Scientist: The target is a bacterial Sel1 repeat family protein, with this sequence: MLSEGMTLDAFLESLSASEPPALPPPLRALWFDAKGDWNAAHKCVDDKADPESMWVHAYLHRREGDLSNAAYWYRRAQREPYKGALEDEWREIAGALLSQAAP

The starting nanobody, numbered sequentially along its chain, is: EVQLVESGGGLVQPGGSLRLSCAASGFTISNNVMGWFRQAPGQEREFVAWIFGIIGYEYYSDSAKGRFTISRDNAKNTVYLQMNSLKPEDTGVYFCAKQEGPGGDPADPVSWGQGTQVTVSS

The two are predicted to dock like this:
Amino acid sequence: MLSEGMTLDAFLESLSASEPPALPPPLRALWFDAKGDWNAAHKCVDDKADPESMWVHAYLHRREGDLSNAAYWYRRAQREPYKGALEDEWREIAGALLSQAAP
Amino acid sequence: EVQLVESGGGLVQPGGSLRLSCAASGFTISNNVMGWFRQAPGQEREFVAWIFGIIGYEYYSDSAKGRFTISRDNAKNTVYLQMNSLKPEDTGVYFCAKQEGPGGDPADPVSWGQGTQVTVSS
């Protein structure tokens, strides 16, 4: 049975709207980041302790160039620092989170 | 100050191609949602395409899908629209756009260029 959650294509298409769809915090953060609103993205995950939100949190600090803070959050998320392009990490996180969104 | 300068318009036969350019100054296109709109005489401006600079995602109107491609050159701070298989109904003034406002809402005010005329002969 295919997941009943949002697909990556549907998530990307939602970027054309003025407001995000109903999303858990890590996905909502990615939505705002893609729109160029780093502060709104960071606020979505700033106080979250789940590994998915911490992964997004690390990504956001890598995007702003704060690599030591990013390393802290990667470690908290139990992940190695991502070495690829920021765009590739964004898509990887979004894909992973959306594949898990139907629990 | 934000400035957007379009070029590359012209007269083309149906089925032909054009490539439009939008040179941006006053901001960095890679951090922004950039796009194209068009306006035929007596019509409202209509959305053609967006590119979401942070992630490189391209979003197209139904009329543009499969025929037009938005792209960018961040080093030149320039956005492009490659238009193929042009039809008379594509005739209009094409405007480069930068989304403004929180969340990058397409309905929020945008910064506009002065436009470049595209005429597909009939």

Everything said here about structures and binding outcomes is computed rather than measured.

What does Gly56Ala, in the binder's CDR2 loop, do?

Colleague: It is predicted to be very harmful. Gly56 only grazes the target's Glu87, and with alanine there is no reliable placement of the binder. So faint a contact hardly explains the loss, but the loop may need a backbone shape that glycine adopts more easily than alanine.

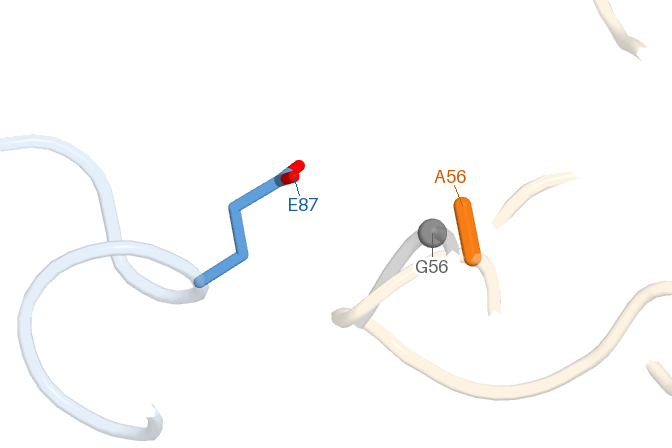
Gly56Ala beside target Glu87, with the old residue in gray, the new side chain in orange and the target in blue. Only one of the repeated predictions is pictured each time, with dashes for its possible hydrogen bonds; a bond that most other predictions lack is treated as absent in the text.

Scientist: What about Gly56Asn at the same position?

Colleague: That variant comes out ahead in the prediction and becomes the best design so far. Asn56 itself only brushes the target's Arg91, but contacts shift elsewhere. The binder's Ile54 gains a backbone hydrogen bond to target Arg63, and its Pro102 settles against target Phe32. Target Lys35 now hydrogen-bonds to binder Gln99 instead of the Gly103 backbone. Asparagine tolerates glycine-like backbone angles better than alanine does, which could explain both results.

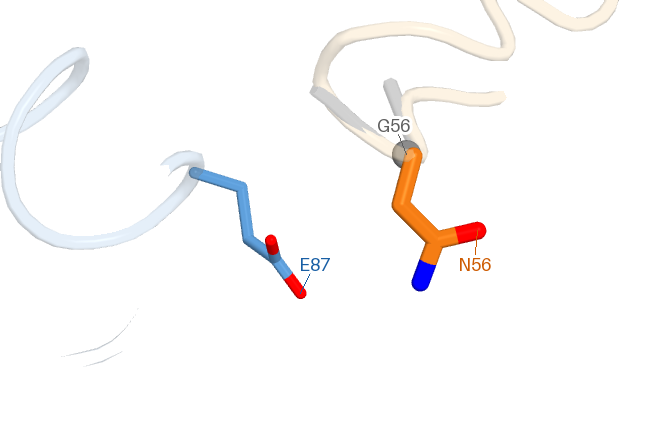
Gly56Asn, shown with target Glu87.

Scientist: With Asn56 in place, how does Ile54Val in CDR2 fare?

Colleague: Predicted affinity increases, so this swap is carried forward too. Like isoleucine, valine rests against the target's Asp33, Ala34 and Arg63 and makes the backbone hydrogen bond to Arg63. The unchanged contacts don't explain the gain, though a branched side chain one carbon smaller may fit more comfortably.

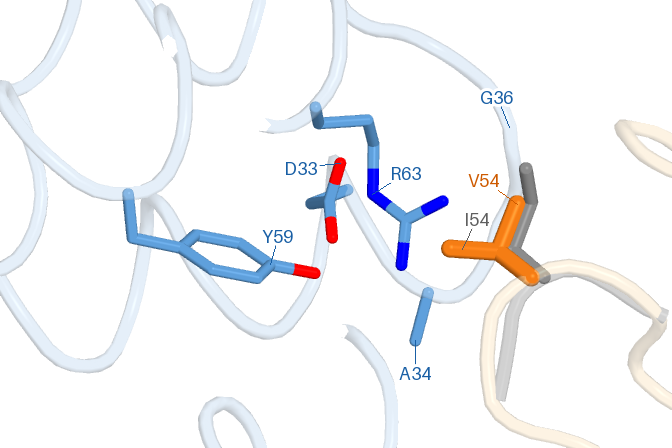
Ile54Val among target Asp33, Ala34, Gly36, Tyr59 and Arg63.

Scientist: And Tyr59Gln, further along the binder's CDR2?

Colleague: It is predicted to be harmless, with no real gain. Tyrosine lies against the target's Ser16, whereas glutamine hydrogen-bonds to the backbone of target Leu12 and Glu13. The polar contacts seem to make up for the lost ring packing. The binder keeps Tyr59.

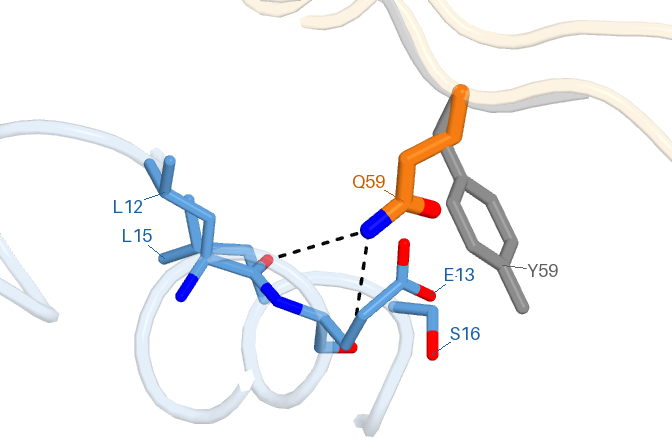
The binder's Tyr59Gln swap near target Leu12, Glu13, Leu15 and Ser16.

Scientist: What happens with Ile55Thr in that loop?

Colleague: Predicted affinity decreases sharply. Ile55 nestles against the target's Ala34 and Trp90 and makes a backbone hydrogen bond to its Arg91. With threonine, the binder has no dependable position on the target. Threonine keeps the branched shape but is shorter and carries a hydroxyl, probably a poor match for these nonpolar neighbors.

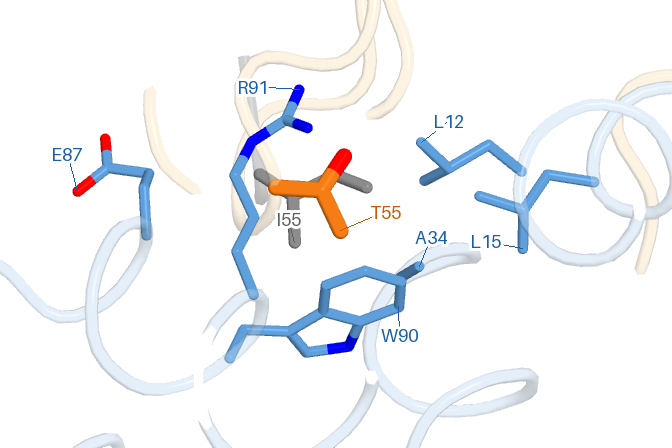
Ile55Thr with nearby target residues, including Ala34, Trp90 and Arg91.

Scientist: Over in CDR1, what does Val33Trp do?

Colleague: It comes out far behind in the prediction. The binder's Val33 leans on the target's Lys35, whose side chain offers a nonpolar stem below its charged tip. Tryptophan yields no convincing complex, perhaps because its double ring is too large for the space valine fills.

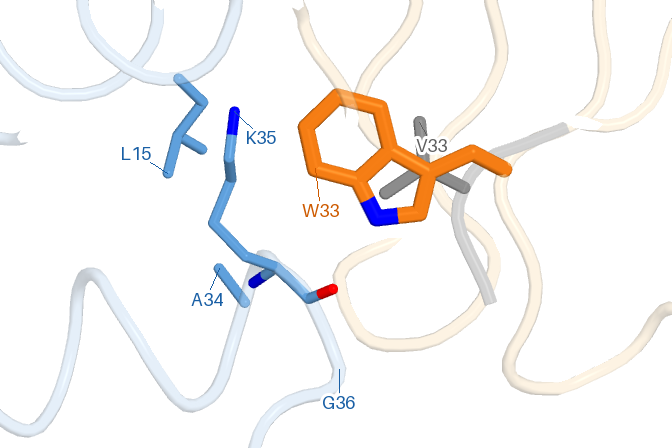
Val33Trp beside target Leu15, Ala34, Lys35 and Gly36.

Scientist: Back in CDR2, how does Ile55Leu compare with the best design so far?

Colleague: This swap is predicted to be severely harmful. Isoleucine's fit against target Ala34 and Trp90 gives way to an uncertain binding arrangement. Leucine is the same size and similarly hydrophobic, but branches one carbon further from the backbone. That suggests this position depends on shape as well as oiliness.

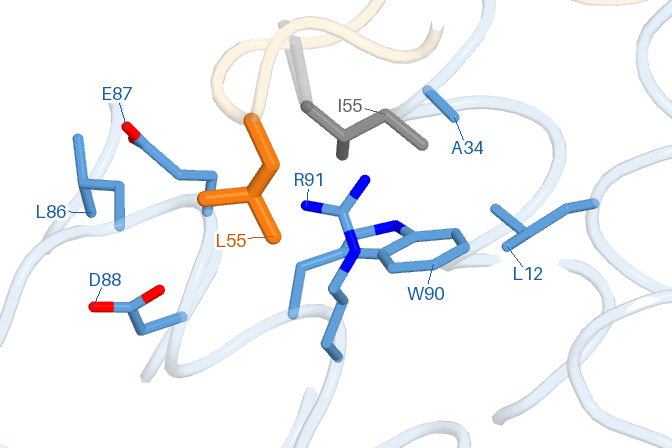
Ile55Leu laid onto the earlier design's pose, near target Ala34, Trp90 and Arg91.

Scientist: What is the effect of Phe52Ser, also in CDR2?

Colleague: There is a large decrease in predicted affinity. The binder's Phe52 touches both Leu15 and Lys35 of the target, bridging two helical stretches. The serine variant cannot be placed with confidence. A small polar side chain presumably leaves bare the surface that the ring covers.

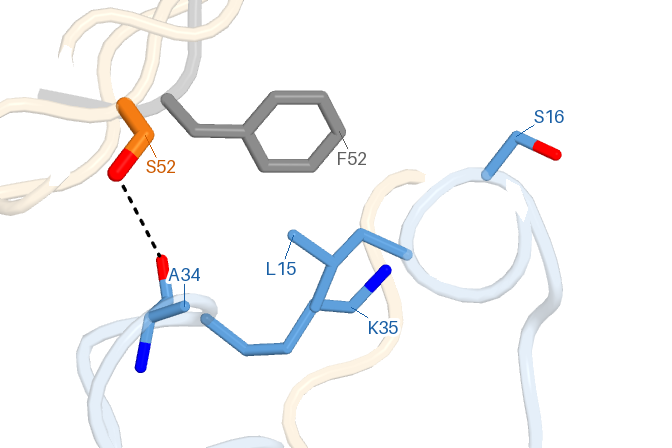
Phe52Ser with target Leu15, Ser16, Ala34 and Lys35.

Scientist: And Val33Tyr in CDR1?

Colleague: In the prediction, it comes out a long way behind. Valine's contact with target Lys35 is replaced by no trustworthy arrangement at all. Tyrosine and tryptophan both bring bulky rings, so crowding is a plausible shared cause. The binder keeps Val33.

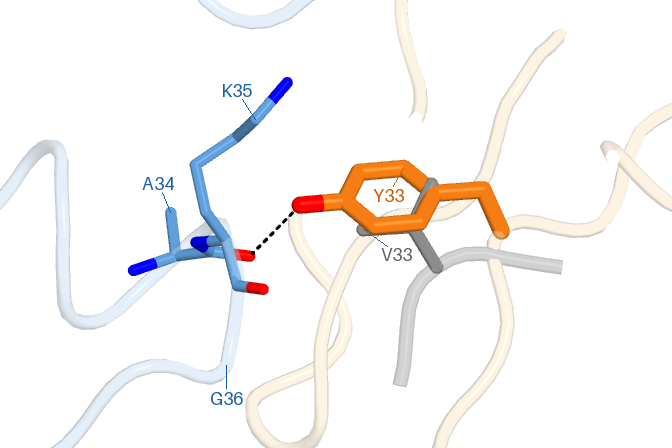
Val33Tyr beside target Ala34, Lys35 and Gly36.

Scientist: How about Asn31Ser in the same loop?

Colleague: Predicted affinity is essentially unchanged. Asn31 skims the target's Gly36 and Arg63, while serine skims only Gly36. This looks like the edge of the interface, where either small polar residue serves. With no advantage to the swap, Asn31 stays.

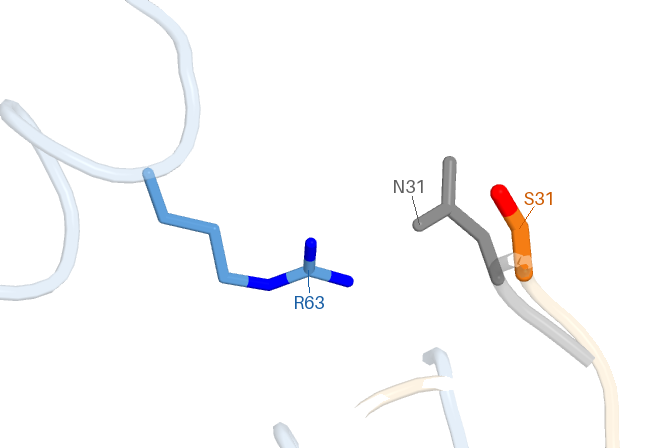
Asn31Ser, shown with target Arg63.

Scientist: What does Tyr57Val do in CDR2?

Colleague: It is predicted to be highly harmful. The binder's Tyr57 lies against Leu12 on a target helix, and with valine the prediction finds no settled way to bind. Valine is hydrophobic, but it probably lacks the reach and broad face that let the ring cover the leucine.

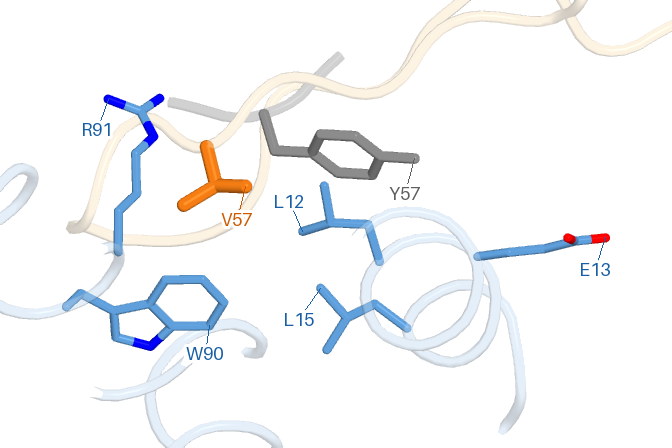
Tyr57Val near target Leu12, Glu13, Leu15, Trp90 and Arg91.

Scientist: And if the swap is Tyr57Arg?

Colleague: Predicted affinity decreases steeply here too. Where tyrosine has a defined contact with target Leu12, arginine leaves the whole complex in doubt. Arginine has plenty of length, so reach alone seems insufficient. A flexible, charged side chain is probably a poor substitute for a ring against leucine.

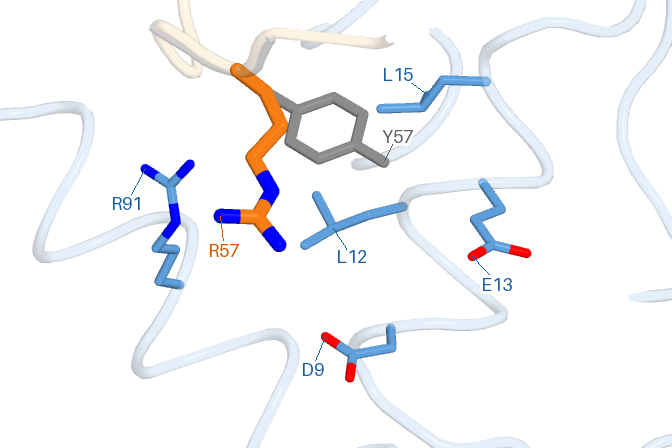
Tyr57Arg laid onto the earlier design's pose, with target Asp9, Leu12, Glu13, Leu15 and Arg91.

Scientist: In CDR3, how does Pro102Thr fare?

Colleague: It comes out level in the prediction. Proline sits against the target's Phe32 and Lys35. Threonine keeps both contacts and also touches target Asp37, forming a hydrogen bond with it. That bond may be offset by the cost of shedding water or losing proline's rigidity. The best design so far retains Pro102.

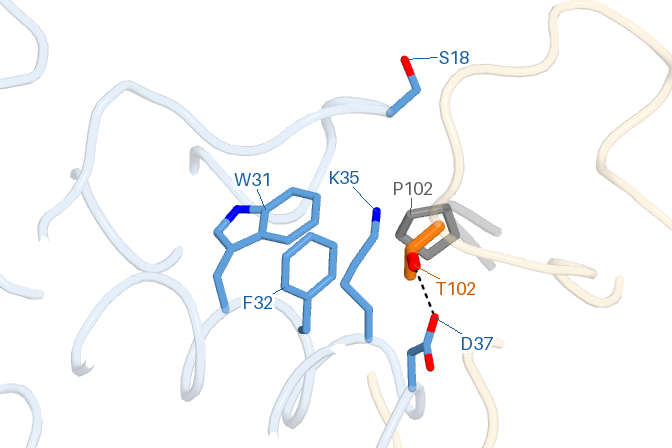
Pro102Thr among target Ser18, Trp31, Phe32, Lys35 and Asp37.

Scientist: What about Met34Val in the binder's CDR1?

Colleague: It is predicted to be helpful, and joins Asn56 and Val54 in the best design so far. Neither methionine nor valine makes a consistent contact with the target, but the binder's Pro106, in CDR3, now rests on target Ser18. The effect is presumably indirect. This position usually points into a nanobody's core, where a swap could adjust how the loops sit.

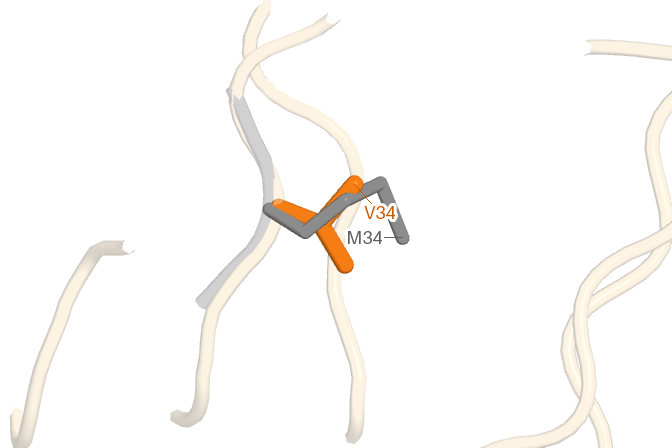
Met34Val in the binder, with no target residue close enough to be drawn.

Scientist: On that background, what happens with Tyr57Gln?

Colleague: The variant comes out far behind in the prediction. Glutamine still touches target Leu12 and even adds a hydrogen bond to target Arg91. However, binder Gln99 loses its hydrogen bond to target Lys35, and binder Pro102 loses contact with target Trp31 and Phe32. Together with the valine and arginine results, this suggests that the ring helps hold the whole binder in position, so Tyr57 stays.

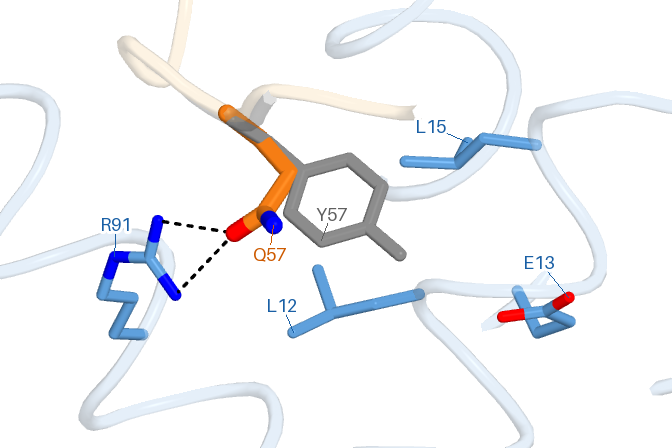
Tyr57Gln beside target Leu12, Glu13, Leu15 and Arg91.

Scientist: And Ile55Tyr in CDR2?

Colleague: That swap is predicted to be very harmful. Isoleucine's packing against target Ala34 and Trp90 gives way to a complex too uncertain to interpret. Since a smaller polar residue, an isomer and a larger aromatic all do badly, the site appears to need isoleucine's particular shape.

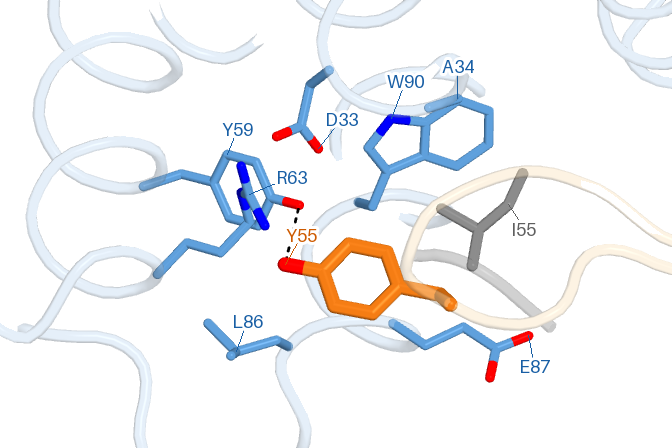
Ile55Tyr with surrounding target residues, including Ala34, Arg63 and Trp90.

Scientist: Which design is best overall?

Colleague: The one combining Met34Val, Ile54Val and Gly56Asn. It comes out far ahead of the starting nanobody in the prediction, and its interface is modelled with confidence. Its sequence is: EVQLVESGGGLVQPGGSLRLSCAASGFTISNNVVGWFRQAPGQEREFVAWIFGVINYEYYSDSAKGRFTISRDNAKNTVYLQMNSLKPEDTGVYFCAKQEGPGGDPADPVSWGQGTQVTVSS

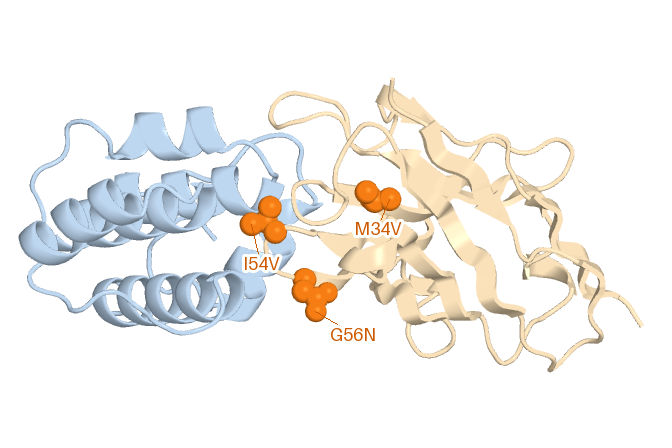
The whole final complex, with the target pale blue, the binder pale orange and the side chains from Met34Val, Ile54Val and Gly56Asn as orange spheres.

Scientist: So what does this target want from a binder?

Colleague: The predictions favor a closely fitted, largely hydrophobic CDR2. That means aromatic Phe52 against target Leu15 and Lys35, aromatic Tyr57 against target Leu12, and branched Ile55 against target Ala34 and Trp90. Compact Val54 suits the patch at target Asp33, Ala34 and Arg63, and backbone hydrogen bonds link binder positions 54 and 55 to target Arg63 and Arg91, respectively.

Around the target's Lys35, they favor the binder's small Val33, a hydrogen bond from Gln99 and packing from Pro102, while binder Gly103 and Pro106 engage target Ser18. They also prefer Asn56 and Val34 in the binder, although these make little or no direct contact. There is some freedom at binder positions 31, 59 and 102, where serine, glutamine and threonine, respectively, are predicted to be harmless.

They disfavor bulky rings at binder position 33, giving up the ring at 52 or 57, alanine at 56, and replacing Ile55, even with leucine. An added hydrogen bond does not by itself raise predicted affinity, so the priority is to preserve the packing of CDR2 and CDR3 together.